The target is a RidA family protein from Pseudomonadota.

Target sequence: MNTRTLLALPWTALALLASPTSHAGERPDDRAIMATDPAELKFQQDWGYAGARIAGDMVYLSGVVAGVRDGETDLRLGYTRAFERIGALLHEAGASWNDVVDITSFHTDLTTQMPAIVAVKNTYIKPPLLPAWTAIQVARLIPTNGITEIKVVARLPK

Starting binder sequence: GERLSLSELVDLLYERGMEEAQKIIKNGDENAKYAKKFIKQLKKAYEKVKSKDSDDPEDAFYKFKALAIIFADEIGDDELLEELRELKHRYQ

All structures and binding effects described here are model predictions, and experiments might show something different.

## Variant 1: position 89

The first mutation was H to S at position 89, in a binder loop. The starting design had no reliable placement on the target, so H89 had no known partner. The variant scored below the starting design, which remained the template, meaning the best design so far and the base for the next mutation. The complex was still uncertain with serine, leaving no structural explanation.

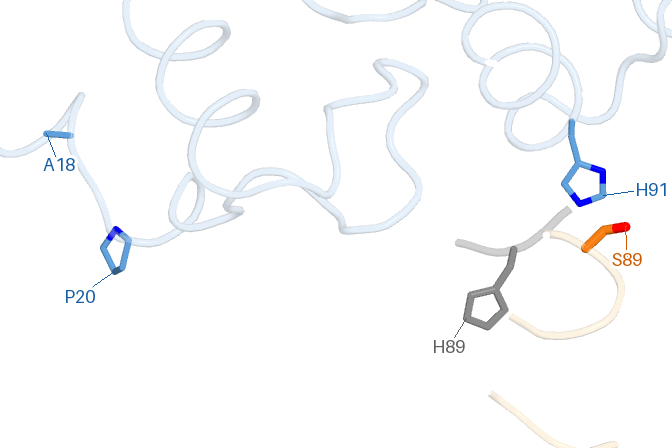
H to S at position 89, with the old side chain in gray, the new one in orange, and target residues A18, P20 and H91 in blue. Dashes in these pictures mark polar contacts in a single prediction; a bond that most other predictions lack is treated as absent in the text.

## Variant 2: position 4

L to I at position 4 changed a loop residue near the binder's N-terminus, again with no assignable contacts. Computed binding went down. Isoleucine is similarly hydrophobic but branches closer to the backbone; with the binder's placement unresolved, it was unclear whether that mattered.

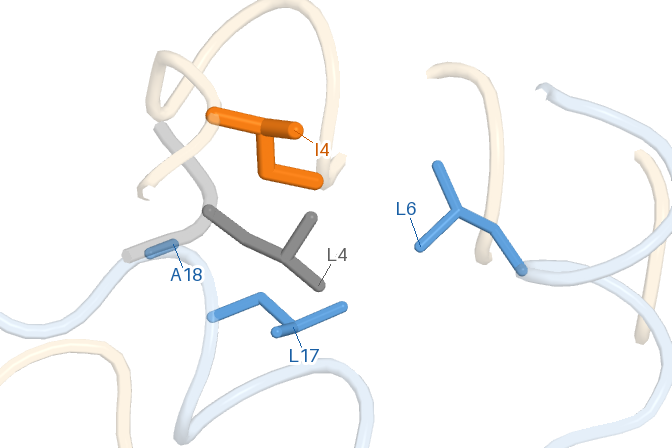
L to I at position 4, shown with target L6, L17 and A18.

## Variant 3: position 70

In the binder's third helix, I to Q at position 70 replaced a hydrophobic residue whose partners were not yet known. This was predicted to impair binding. Glutamine made the helix surface more polar, but no trustworthy complex emerged to show what it faced.

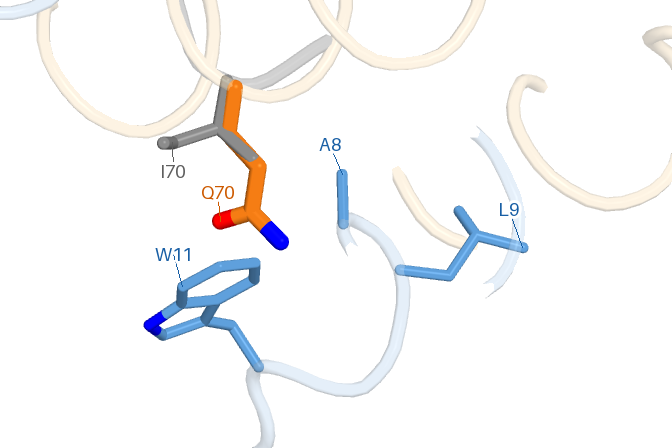
Target A8, L9 and W11 with I to Q at position 70, the old binder laid onto the new pose.

## Variant 4: positions 2 and 58

This variant combined E to A at position 2, in a loop, with E to D at position 58, in the third helix. Neither glutamate had an established contact. The pair gave a predicted loss. One mutation removed a charge and the other shortened an acidic side chain, but their effects could not be separated, and the docking stayed uncertain.

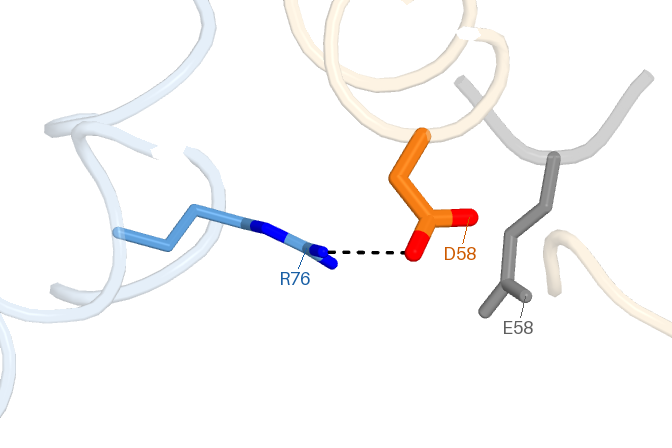
E to D at position 58 and target R76, with the old binder overlaid on the new pose.

## Variant 5: position 67

L to Q at position 67 put an amide in place of another third-helix hydrophobic residue with no defined partner. The variant scored below the template. Losing nonpolar surface may have been the cost, although the binder again lacked a dependable position in which to check this.

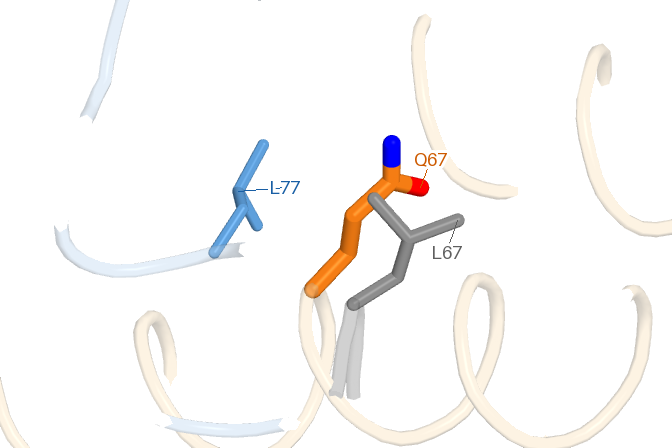
L to Q at position 67, drawn with target L77.

## Variant 6: position 41

The second helix received Q to V at position 41, where no target contact could be assigned. The mutation was predicted to impair binding. Valine generally suits helices less well than glutamine, but the unresolved complex offered no evidence for a particular cause.

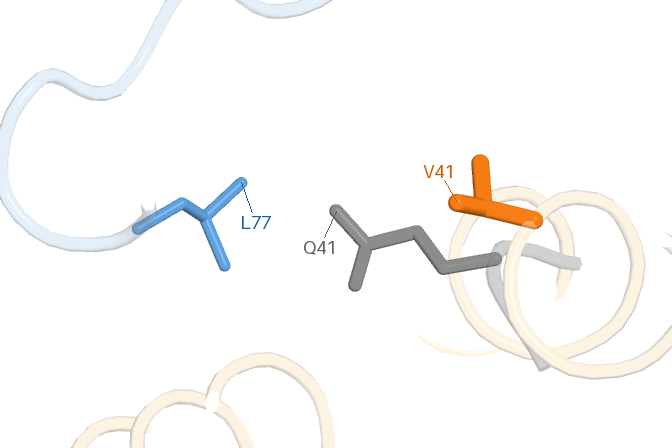
Q to V at position 41, drawn with target L77.

## Variant 7: position 17

G to I at position 17 added a bulky side chain to the first helix, at a glycine with no known target partner. Computed binding fell. The binder still had no convincing placement, so contacts could not explain the result, and the starting design remained the template.

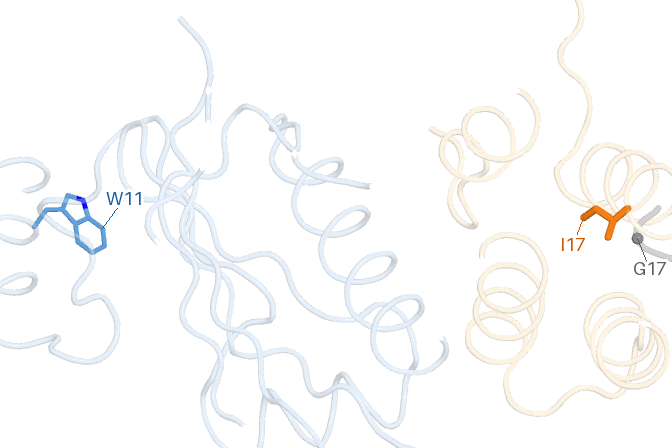
G to I at position 17, shown with target W11.

## Variant 8: position 74

E to D at position 74 shortened a third-helix side chain by one methylene while keeping its negative charge. E74 had no assignable contact. The result was a predicted gain, and this variant became the template.

The binder now had a credible pose, in which its D74 formed a salt bridge with R76 on a target helix. The shorter side chain may have held the carboxylate in a better position for that arginine. Since the glutamate had no reliable geometry for comparison, this was only an inference.

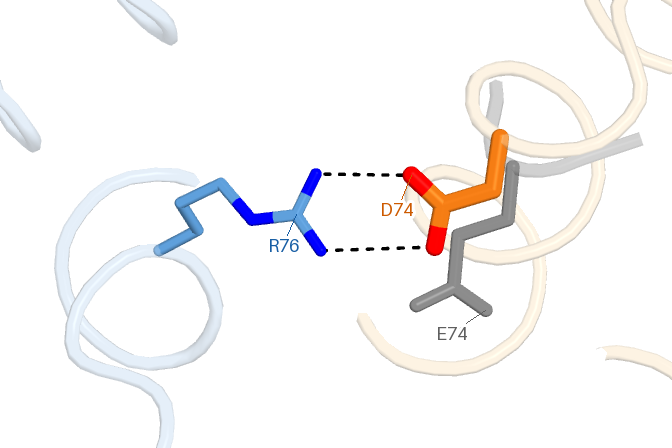
E to D at position 74, shown with target R76.

## Variant 9: positions 58 and 67

E to K at position 58 came together with L to A at position 67. In the template, binder E58 lay near the like-charged target E40, and binder L67 rested against target L77. Computed binding went down.

The pose became unreliable again. Lysine might have been expected to complement E40, but the target's basic R85 was also nearby, and alanine offered much less surface to L77. Either mutation could have been responsible.

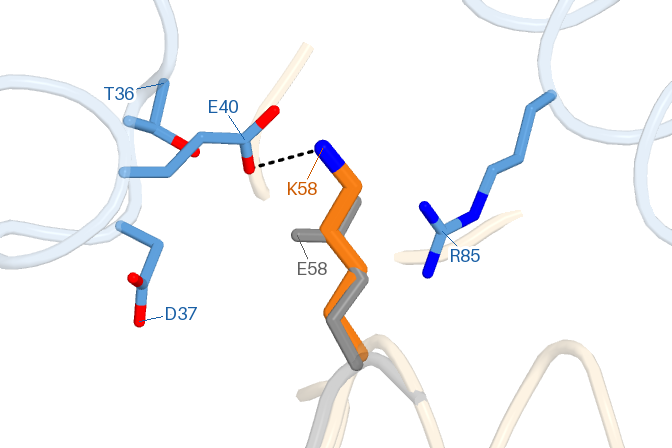
E to K at position 58, with target T36, D37, E40 and R85.

## Variant 10: positions 34 and 91

The binder's Y to K at position 34, in the second helix, was paired with Y to S at position 91, in the C-terminal loop. Neither tyrosine had a persistent target contact. The variant scored above the template, and both mutations were carried forward.

K34 stayed off the interface, while S91 only grazed target P20 and E92. The pose shifted, however, bringing binder L84 against target W11, binder L87 against target L14, and binder K88 against target H91. The benefit plausibly came from this repositioning, though neither mutation could be credited alone.

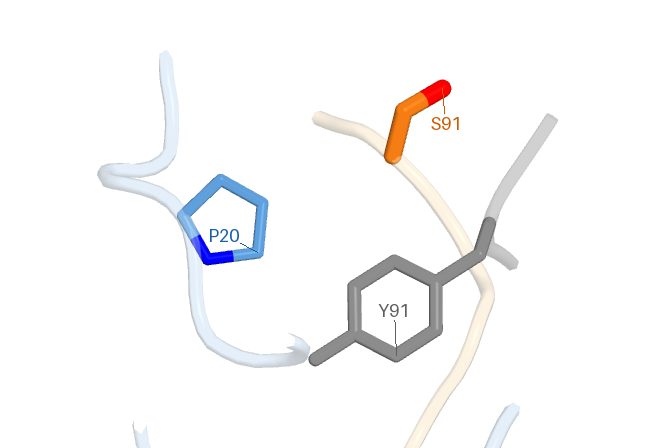
Y to S at position 91 and target P20, with the old binder laid onto the new pose.

## Variant 11: position 58

E to N at position 58 removed a charge from a mixed environment: binder E58 sat near target E40 but also formed a salt bridge with target R85. The outcome was a predicted loss.

N58 made only marginal contact with those residues, and binder L87 came away from target L14. The attraction to R85 was probably worth more than relief from E40. The earlier aspartate and lysine variants were compatible with a preference for glutamate's charge and reach, although each carried a second mutation.

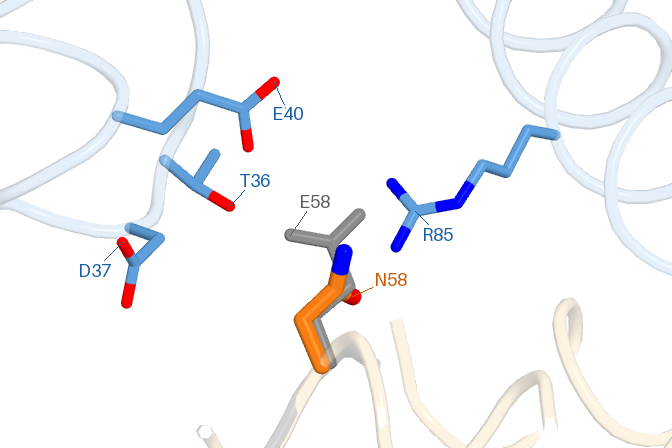
E to N at position 58, with target T36, D37, E40 and R85.

## Variant 12: position 63

K to D at position 63 reversed a charge on the third helix. Binder K63 had formed a salt bridge with target D70 while lying close to the positively charged target R69. The reversal was predicted to improve binding and was kept in the new template.

D63 formed salt bridges with target R69 and R81, and binder Q92 settled against target H91. Turning repulsion into attraction among these arginines likely outweighed giving up D70. An existing salt bridge need not mean that a residue suits its wider surroundings.

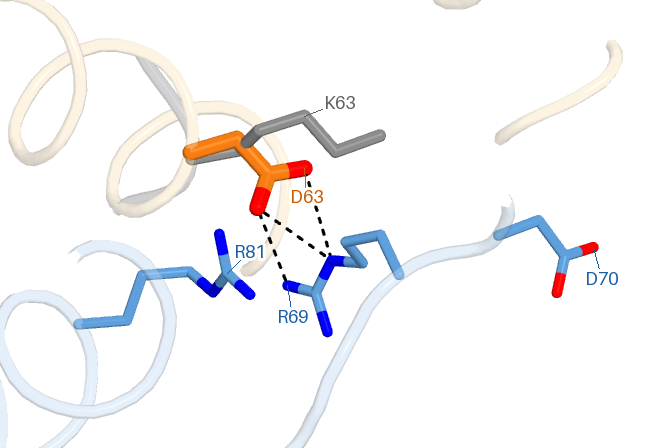
K to D at position 63, with target R69, D70 and R81.

## Variant 13: position 70

I to V at position 70 trimmed a binder side chain that lay against target R76 and L77. Computed binding was essentially unchanged, and the template kept isoleucine.

Valine touched the same residues. A branched hydrophobic group of either size seemed sufficient to cover the leucine and the aliphatic part of the arginine. The earlier loss with polar glutamine fitted this reading, though it came before a dependable pose existed.

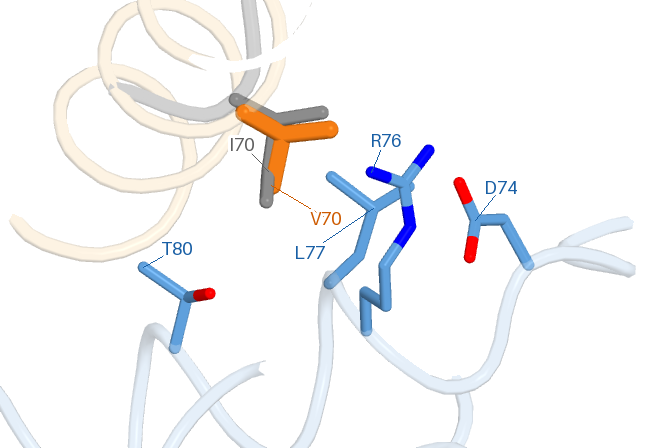
I to V at position 70, with target D74, R76, L77 and T80.

## Variant 14: positions 62 and 78

This variant carried Y to E at position 62 and D to E at position 78. Binder Y62 lay across target R81, E84 and R85, whereas D78, in the binder's fourth helix, had no lasting contact. It scored below the template.

E62 still touched R81 and formed a salt bridge with target R69, which also gained contacts from binder D59 and D63. But binder E58 and D59 both lost their salt bridges to target R85. With E78 still off the interface, the likelier cause was the loss of the broad aromatic ring and the rearrangement around it, though the mutations were not tested separately.

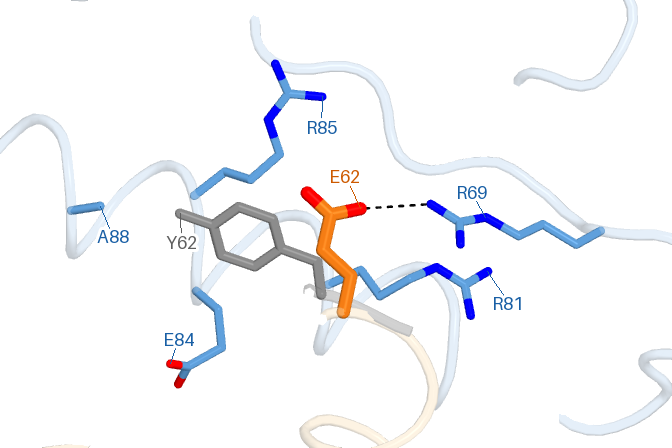
Y to E at position 62, with target R69, R81, E84, R85 and A88.

## Variant 15: position 67

L to D at position 67 placed a charge where the binder's leucine had packed against target L77. Computed binding dropped sharply.

D67 scarcely reached L77, and the pose shifted. Binder S91 gained a hydrogen bond to target E92, but binder R90 lost its hydrogen bond to the target's M34 backbone, its packing against A88 and its salt bridge with E92. A carboxylate is costly to bury beside a leucine, so a hydrophobic anchor was probably lost. The variants with glutamine or alanine here were consistent with that view.

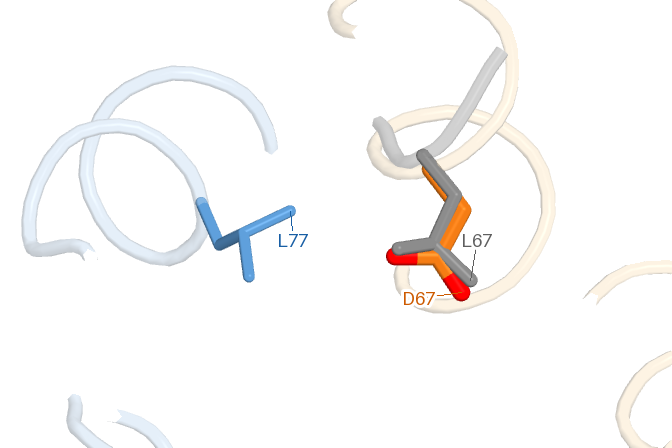
L to D at position 67, shown with target L77.

## Variant 16: position 23

K to E at position 23 reversed a charge in the binder's first helix, at a residue without a stable target contact. This was predicted to impair binding. E23 also stayed clear of the target, while distant binder Q92 lost contact with target H91. The local contacts did not explain the result.

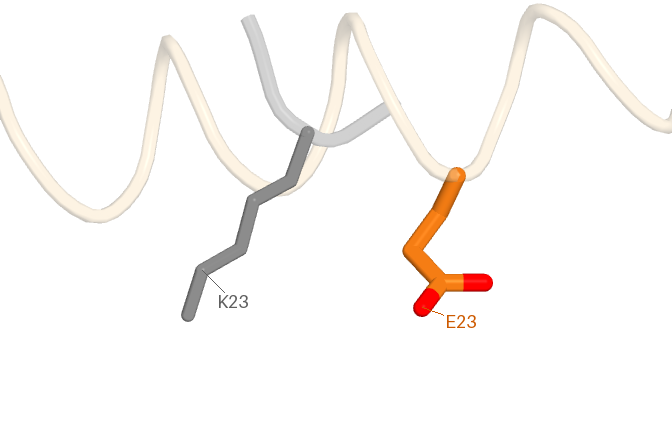
K to E at position 23, with the old binder laid onto the new pose and no target residue close enough to draw.

## The final design and what the target favors

Variant 12 was the best design overall. It carried Y to K at position 34, K to D at position 63, E to D at position 74 and Y to S at position 91. It scored far above the starting design and had a confidently predicted interface.

Final binder sequence: GERLSLSELVDLLYERGMEEAQKIIKNGDENAKKAKKFIKQLKKAYEKVKSKDSDDPEDAFYDFKALAIIFADDIGDDELLEELRELKHRSQ

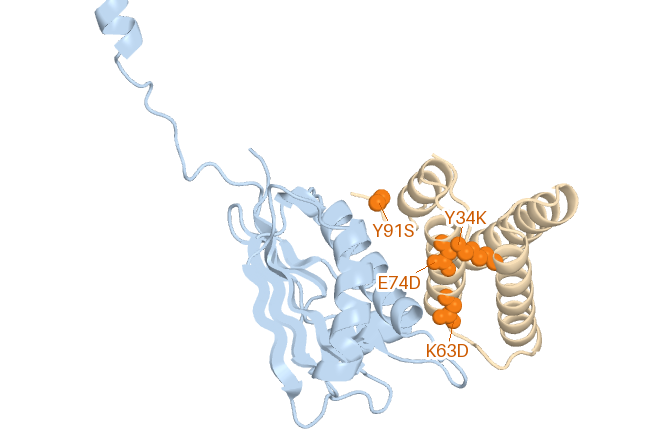
The whole final complex, with the target in pale blue, the binder in pale orange, and side chains that differ from the start as orange spheres.

The predictions favored a third helix with a hydrophobic center and acidic flanks. Binder L67 covered target L77, and position 70 accepted isoleucine or valine against target R76 and L77. Binder A66 and I69 packed around target T80, while Y62 spanned target R81, E84 and R85. On the flanks, binder E58 and D59 paired with target R85, D63 with R69 and R81, and D74 with R76. Binder K65 supplied a positive partner for target E84.

The binder's C-terminal region added further contacts, though these positions were never mutated. Its R85 hydrogen-bonded to target T123 and packed against Y124, its K88 and Q92 lay against target H91, and its R90 engaged target M34, A88 and E92.

The predictions argued against polar or charged residues at binder positions 67 and 70, most strongly aspartate at 67. They also disfavored lysine at 63, asparagine at 58 and, less certainly, glutamate in place of the ring at 62. Overall, they favored keeping target L77 covered with nonpolar side chains and meeting the surrounding arginines with well-placed carboxylates.